Scientist: The target is a ClbS/DfsB family four-helix bundle protein from Achromobacter: MKLPASRQELLHNICNRHRQFRIEAATIRASLYRKTAEVGHAHRLRIDAATVLIDVMLWNTMILQLAAAGTRGAGAPYYSREAILDRVGRLTHPFRRNFTGSTLHNLHELTRLGQERVVGCVARHSDAALFAPSGERAETLGGQLQIFTGVAYANALSKLRAWKQAV

The starting nanobody, numbered sequentially along its chain, is: QVQLVETGGGLVQPGGSLRLSCAASGFDLEDNDMGWARQVPGKGLEWVSRIDLGGSTTYQDSVKGRFTISRDNAKSTVYLQMNSLKPEDTAVYYCAKPDIFFDYGKPLWGQGTQVTVSS

A model of the two together, with the target as the first chain:
């Protein structure tokens, strides 16, 4: 997947991937959404549909927090893949625990709200703010946003499809 | 299933060159950062090089200028060109896929390929 060259391309990718994910998520059966299954494409990951939705919310929340922190300082913000992955590793289990009792309806609403916040965040940034390189690594906020939204939605879609085949 | 398979290791004299290949399957290579790590005898696992989605590369200081990471998305293959090899480069080299989405709890690794630099 090519990195986006503009805010418009980033928004298109995010919204298109989210729509595909939402179409797949719309057919999660309420009687089964907490039933775990092994999804073979992720090296024998055992997961339920609720956790797939919770992880999407985690990814949206984390990248929104990073984007907000990056706009507060003087000078160009810095962020790295390593720092993001470390934060994710610390947050995943607590985040899943916090939402483990959520109804399927609430999980759908929370993922919808997370996407709305992501779109609003992207729309409020200039192309320069999104695509200026950070230090020597050439990582950009726009690139990280695409990974933790559009690519994350595609990952979640694949997990839901595998889960549906297994339950 | 997601798989990484390394090839191209072997025995080489100091100053020689090798090219490692990592065949990736079960995911879109172009949607991922990729990297190389190595297990040096008597030391832990250490990162060697990384290539991100945009093609930016980073290297451990001890290999800068000698090693080059690249990828061919059409062939689903990541490469590590190793030039001016030194005995201290002797290690098992692993291709790595970062665990961005917490699917495994750590990067996915291949089986490794042995590189031995000796007279």
């Amino acid at each position: 997947m090519k990195l986006p060259a503009s805010r418009q391309e980033l928004l298109h990718n995010i919204c298109n991937r989210h729509r595909q994910f939402r179409i797949e998520a719309a057919t999660i059966r309420a009687s089964l959404y907490r039933k775990t299954a092994e999804v073979g494409h992720a090296h024998r990951l055992r997961i339920d549909a609720a956790t797939v939705l919770i992880d999407v919310m985690l990814w949206n929340t984390m990248i929104l927090q990073l984007a907000a922190a990056g706009t507060r300082g003087a000078g160009a913000p810095y962020y790295s893949r390593e720092a993001i992955l470390d934060r994710v590793g610390r947050l995943t289990h607590p985040f899943r625990r916090n939402f483990t009792g959520s109804t399927l309806h609430n999980l759908h609403e929370l993922t919808r709200l997370g996407q709305e916040r992501v779109v609003g965040c992207v729309a409020r940034h200039s192309d320069a703010a999104l695509f200026a390189p950070s230090g020597e690594r050439a990582e950009t906020l726009g690139g990280q946003l695409q990974i933790f939204t559009g690519v994350a939605y595609a990952n979640a879609l694949s997990k839901l499809r595998a889960w549906k085949q297994a339950v | 299933q997601v798989q990484l398979v390394e090839t191209g290791g072997g025995l080489v004299q100091p100053g020689g060159s090798l090219r490692l290949s990592c065949a990736a399957s079960g995911f879109d290579l172009e949607d991922n950062d990729m990297g190389w790590a190595r297990q040096v005898p008597g030391k832990g696992l250490e990162w060697v090089s990384r290539i991100d989605l945009g093609g930016s590369t980073t290297y451990q200081d001890s290999v800068k200028g000698r090693f080059t990471i690249s990828r061919d998305n059409a062939k689903s293959t990541v490469y590590l060109q190793m030039n001016s090899l030194k005995p201290e480069d002797t290690a098992v080299y692993y291709c790595a896929k970062p665990d961005i989405f917490f699917d495994y709890g750590k990067p996915l690794w291949g089986q490794g390929t042995q590189v031995t630099v000796s007279s």

Colleague: All the structures and binding outcomes here are computed predictions, and none comes from an assay.

Scientist: What does Gly54Leu, in the binder's CDR2 loop, do?

Colleague: It ranks better than the start and becomes the best design so far. The starting design has no reliable placement on the target, whereas this mutant settles with Leu54 against target Leu3. Glycine has no side chain, so leucine plausibly supplies a hydrophobic foothold.

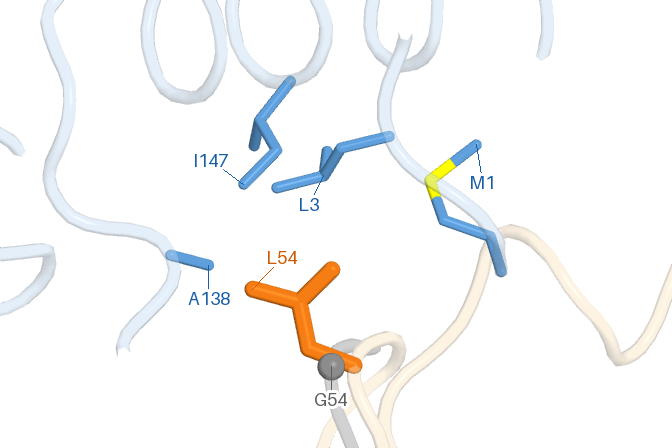
Gly54Leu, with the old binder laid onto the new pose, shows the old residue in gray, the new in orange, and target Met1, Leu3, Ala138 and Ile147 in blue. These views use one predicted model apiece and draw its polar contacts as dashes; the text counts only contacts that most of the models share.

Scientist: Building on that, what about Leu53Ile next door?

Colleague: That mutant is a poorer predicted binder, so Leu53 stays. The leucine lies against target Met1 and Val151, and its backbone hydrogen-bonds to that of Met1. With isoleucine, the binder's placement becomes uncertain. Branching closer to the backbone may fit awkwardly in this version of the interface.

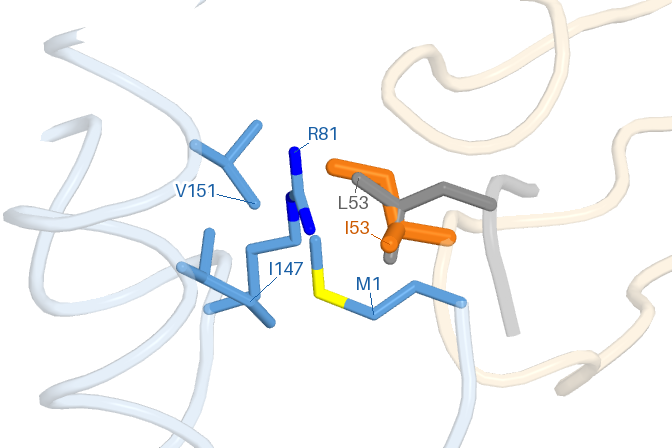
Leu53Ile is shown with target Met1, Arg81, Ile147 and Val151.

Scientist: And Asn32Tyr, in CDR1?

Colleague: It ranks worse and is dropped. Asn32 has no consistent contact with the target, yet the tyrosine mutant lacks a dependable pose. No lost asparagine contact accounts for the result.

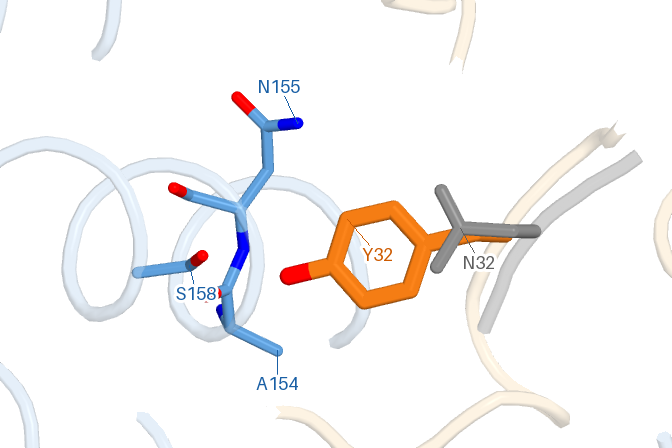
Asn32Tyr appears with target Ala154, Asn155 and Ser158.

Scientist: How does Asp52Glu in CDR2 fare?

Colleague: It ranks about level, so the best design so far keeps Asp52. Either acid forms a salt bridge with target Arg81. Binder Leu54 gains contact with target Met1, but the longer acid brings no clear advantage here.

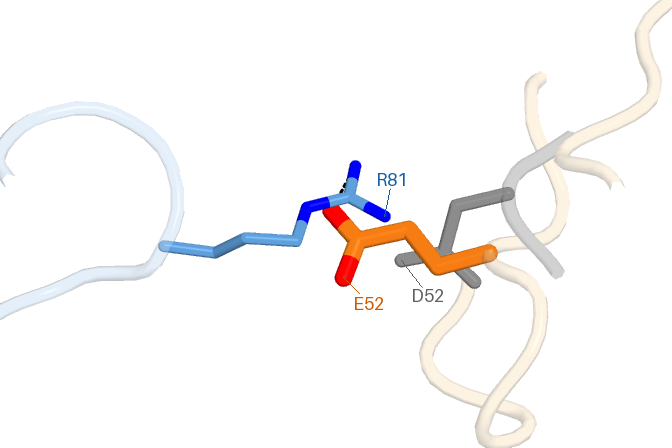
Asp52Glu is drawn with target Arg81.

Scientist: What if Asn32Tyr and Asp52Glu come together?

Colleague: This mutant is expected to be a weaker binder, and neither swap is kept. Glu52 pairs with both Arg81 and Arg137 of the target, while Tyr32 only grazes target Asn155. Elsewhere, binder Asp99 loses its salt bridge to target Lys159, binder Trp109 leaves target His43, and the backbone hydrogen bond of binder Phe101 moves from target Trp59 to Lys159. Those losses may outweigh the added charge pairing.

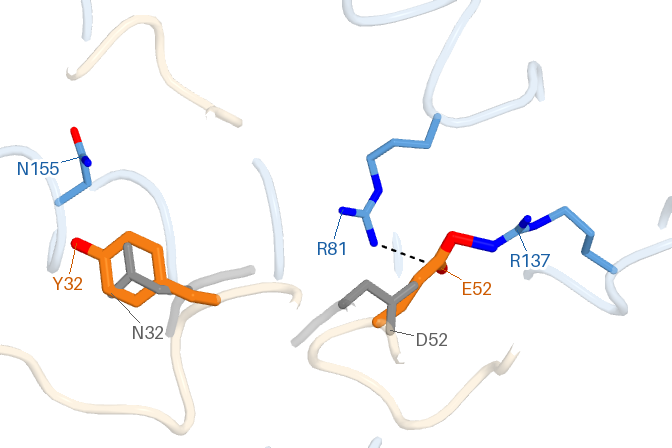
Asp52Glu and Asn32Tyr are shown with target Arg81, Arg137 and Asn155.

Scientist: Turning to CDR3, what about Phe102Arg with Lys106Arg?

Colleague: The pair ranks better, and both are carried forward. Phe102 rests against target Asp55, Trp59 and Lys159, whereas Arg102 lies on target Leu85 and forms a salt bridge with Asp86. Where Lys106 just brushes target His43, Arg106 presses against it and makes a hydrogen bond, which suits arginine's flat, donor-rich tip. Binder Asp103 also gains a salt bridge to target Lys159, though Phe101 loses its backbone bond to target Trp59. Neither swap can be credited separately.

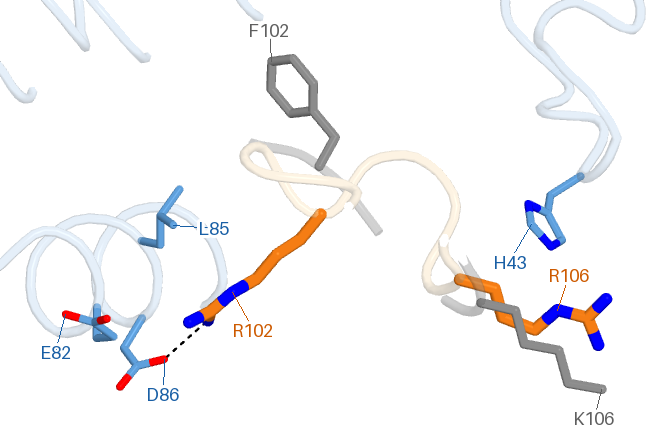
Phe102Arg and Lys106Arg appear with target His43, Glu82, Leu85 and Asp86, with the old binder laid onto the new pose.

Scientist: What does Asp52Glu do in this background?

Colleague: It gives a better predicted binder and joins the best design so far. Asp52 now makes only marginal contact with target Arg81, and glutamate restores the salt bridge, although binder Leu53 loses contact with target Ile147. The extra methylene seems to matter once aspartate falls short, which would explain why the same swap is neutral in the earlier background.

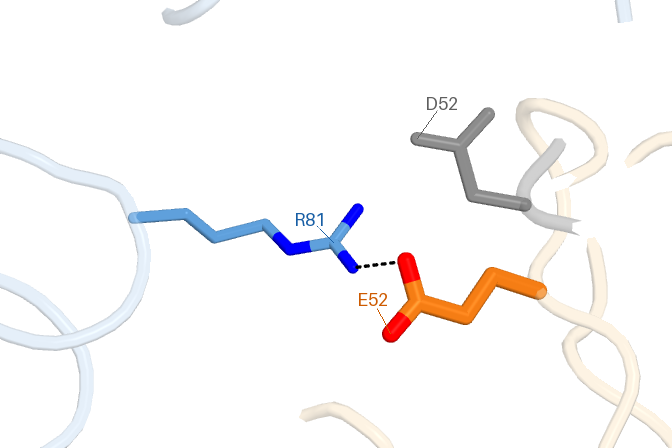
Asp52Glu is shown beside target Arg81.

Scientist: Suppose Asn32Tyr and Leu53Ile are combined with Pro98Ile in CDR3?

Colleague: That mutant ranks better, and all three swaps stay. The binder shifts on the target. Ile53 keeps leucine's backbone bond to target Met1 and its packing with Met1 and Val151, and adds target Ile147. Tyr32 skims target Asn155 and Ser158, while position 98 has no lasting contact before or after. Binder Glu30 and Glu52 gain packing with target Met1 and Arg81, respectively.

There are costs: Glu52 approaches the like-charged target Glu82, Leu54 leaves target Leu3, and Arg102 loses target Leu85 and Asp86. Since Asn32Tyr and Leu53Ile each rank worse alone in an earlier design, context evidently matters. Removing proline might let CDR3 rearrange, but no mutant isolates that effect.

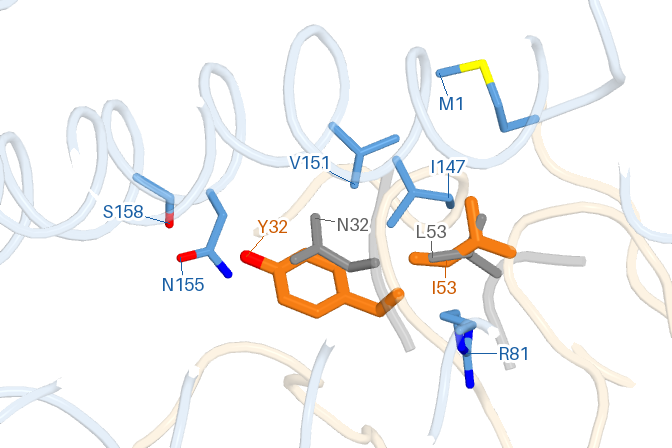
Leu53Ile and Asn32Tyr are drawn with target Met1, Arg81, Ile147, Val151, Asn155 and Ser158.

Scientist: What happens with Asp31Ile in CDR1?

Colleague: Predicted binding is essentially unchanged, and Asp31 remains. The swap exchanges a salt bridge to target Arg17 for hydrophobic contact with target Val151 and Ala154, while binder Ile53 loses target Ile147. The gains and losses appear to cancel.

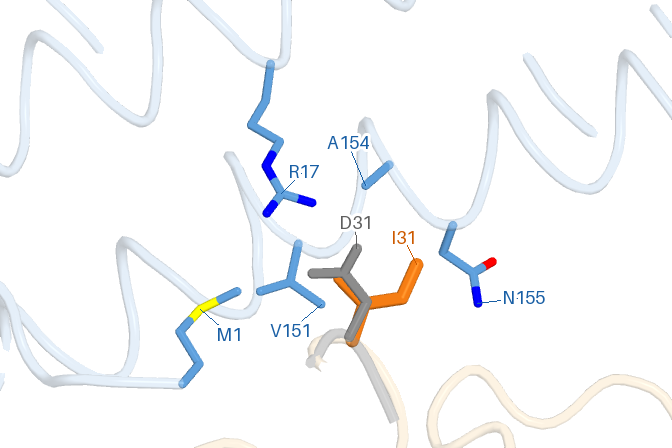
Asp31Ile appears with target Met1, Arg17, Val151, Ala154 and Asn155.

Scientist: How about Asp33Asn in CDR1, with Asp99Gly and Leu108Phe in CDR3?

Colleague: This is expected to be a far weaker binder, and it is set aside. In the best design so far, Asp33 forms a salt bridge with target Arg81, Asp99 pairs with target Lys159 and hydrogen-bonds to Asn155, and Leu108 lightly touches target His41. The mutant finds no convincing placement. Removing two acids that face positive charges is a likely cause, though glycine's flexibility or phenylalanine's bulk could contribute.

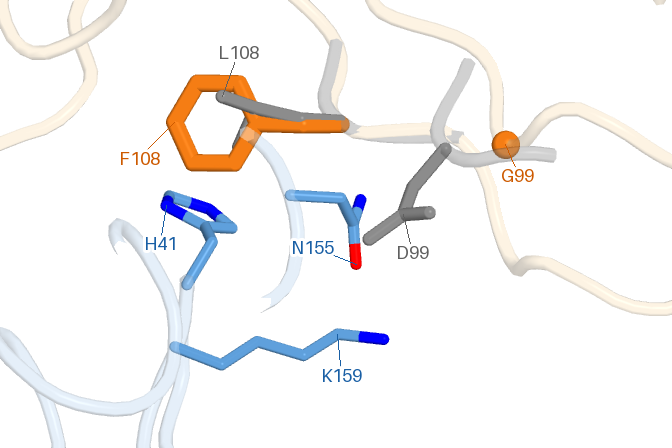
Asp99Gly and Leu108Phe are shown with target His41, Asn155 and Lys159, with the mutant laid onto the earlier design's pose.

Scientist: And Asp103Tyr, in CDR3?

Colleague: The ranking hardly moves, so the swap is not adopted. Asp103 has no stable target partner at this stage, whereas tyrosine hydrogen-bonds to target Asp86 and lies against Gly89. The contacts don't explain why these additions bring no benefit.

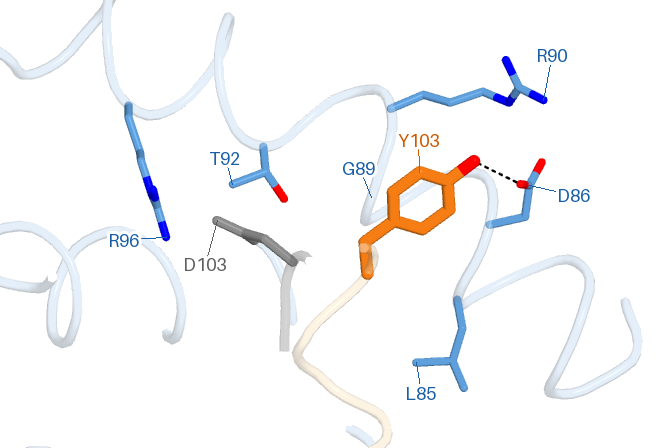
Asp103Tyr is drawn with target Leu85, Asp86, Gly89, Arg90, Thr92 and Arg96.

Scientist: What does Arg102Ile do in the same loop?

Colleague: It is expected to make a stronger binder, and it is kept. Since the pose shift, Arg102 only grazes target Leu45 and Lys159. Isoleucine nestles against both and against target His43, so a compact hydrophobic side chain seems to suit this spot now. Binder Tyr104 also gains contact with target Asp86 and Gly89, and the backbone of Arg106 hydrogen-bonds to target His43. Binder Glu52 is no longer close to target Glu82, which may ease repulsion, although Ile53 loses target Ile147.

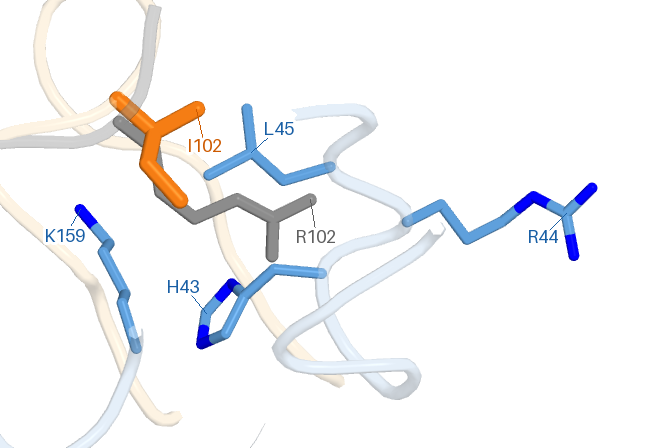
Arg102Ile appears with target His43, Arg44, Leu45 and Lys159.

Scientist: What about Glu30Gln and Asp31Arg in CDR1, plus Glu52Val in CDR2?

Colleague: Together they rank far worse, and none is retained. Glu30 and Asp31 both form salt bridges with target Arg17, and Glu52 does so with target Arg81 and Arg137. The mutant, which cannot be placed reliably, removes all three acids and puts a positive charge where one of them meets Arg17. Lost charge complementarity is the probable reason, although Asp31Ile suggests that the acid at 31 alone is replaceable.

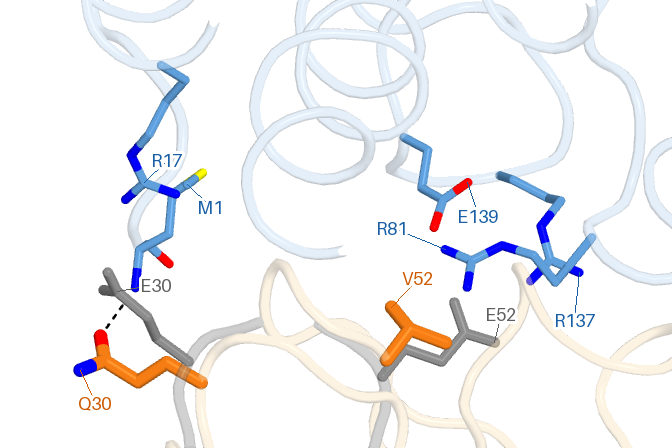
Glu52Val and Glu30Gln are shown with target Met1, Arg17, Arg81, Arg137 and Glu139.

Scientist: How does Ile100Val in CDR3 compare?

Colleague: It is a poorer predicted binder, so Ile100 stays. Isoleucine fits against target Arg81 and Leu85, which valine, one carbon smaller, scarcely reaches. Binder Tyr104 also loses target Asp86 and Gly89, and Arg106 loses its hydrogen bond to the backbone of target His43. That extra carbon may help seat the rest of the loop.

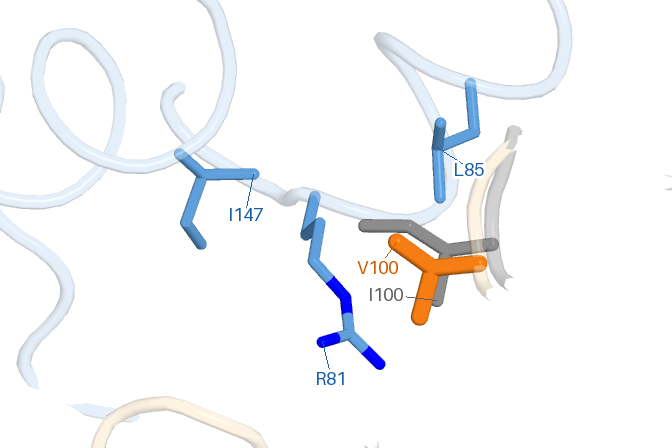
Ile100Val is drawn with target Arg81, Leu85 and Ile147.

Scientist: And Ile53Trp in CDR2 with Arg106Tyr in CDR3?

Colleague: That mutant ranks much worse, leaving the best design so far unchanged. Ile53 has its backbone bond to target Met1 and sits against Met1 and Val151, while Arg106 hydrogen-bonds to the backbone of target His43 and Arg44. With both replaced, no trustworthy pose emerges. Tryptophan may be too bulky, and tyrosine cannot reproduce arginine's array of donors, but either swap or both could be responsible.

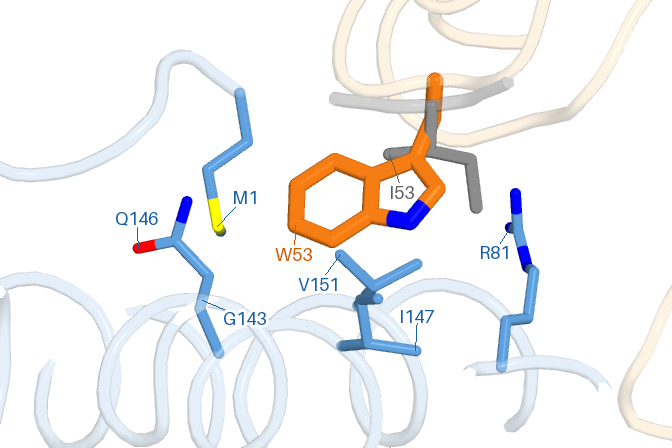
Ile53Trp appears with target Met1, Arg81, Gly143, Gln146, Ile147 and Val151.

Scientist: Which design is best overall?

Colleague: The one carrying Asn32Tyr, Asp52Glu, Leu53Ile, Gly54Leu, Pro98Ile, Phe102Ile and Lys106Arg. It ranks far better than the start, and its interface is predicted with confidence. Its sequence is: QVQLVETGGGLVQPGGSLRLSCAASGFDLEDYDMGWARQVPGKGLEWVSRIEILGSTTYQDSVKGRFTISRDNAKSTVYLQMNSLKPEDTAVYYCAKIDIFIDYGRPLWGQGTQVTVSS

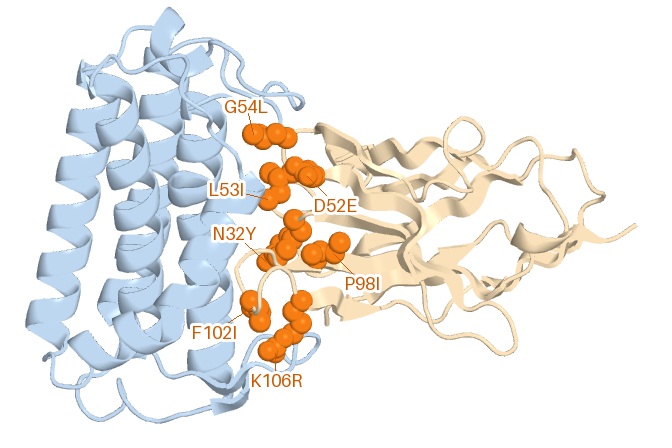
The whole final complex shows the target in pale blue and the binder in pale orange, with side chains that differ from the start as orange spheres.

Scientist: So what does this target want from a binder?

Colleague: The predictions favor acids facing its positive residues: binder Glu30 and Asp31 at target Arg17, Asp33 at Arg81, the longer Glu52 at Arg81 and Arg137, and Asp99 at Lys159.

They also favor hydrophobic side chains of fitting size. In CDR2, Ile53 and Leu54 together cover target Met1, Ile147 and Val151. In CDR3, Ile100 meets target Arg81 and Leu85, Phe101 sits among target Trp59, Ile147, Phe148 and Val151, and Ile102 meets target His43, Leu45 and Lys159. Binder Tyr104 lies along the target helix at Leu85 to Gly89, and Arg106 donates hydrogen bonds to the target loop at His43 and Arg44.

The predictions argue against stripping several acids at once, shortening Ile100, or putting large aromatics at 53 and 106 together. New contacts at binder positions 31 and 103 bring no clear gain, and swaps at 32, 52 and 53 need judging alongside the rest of the design.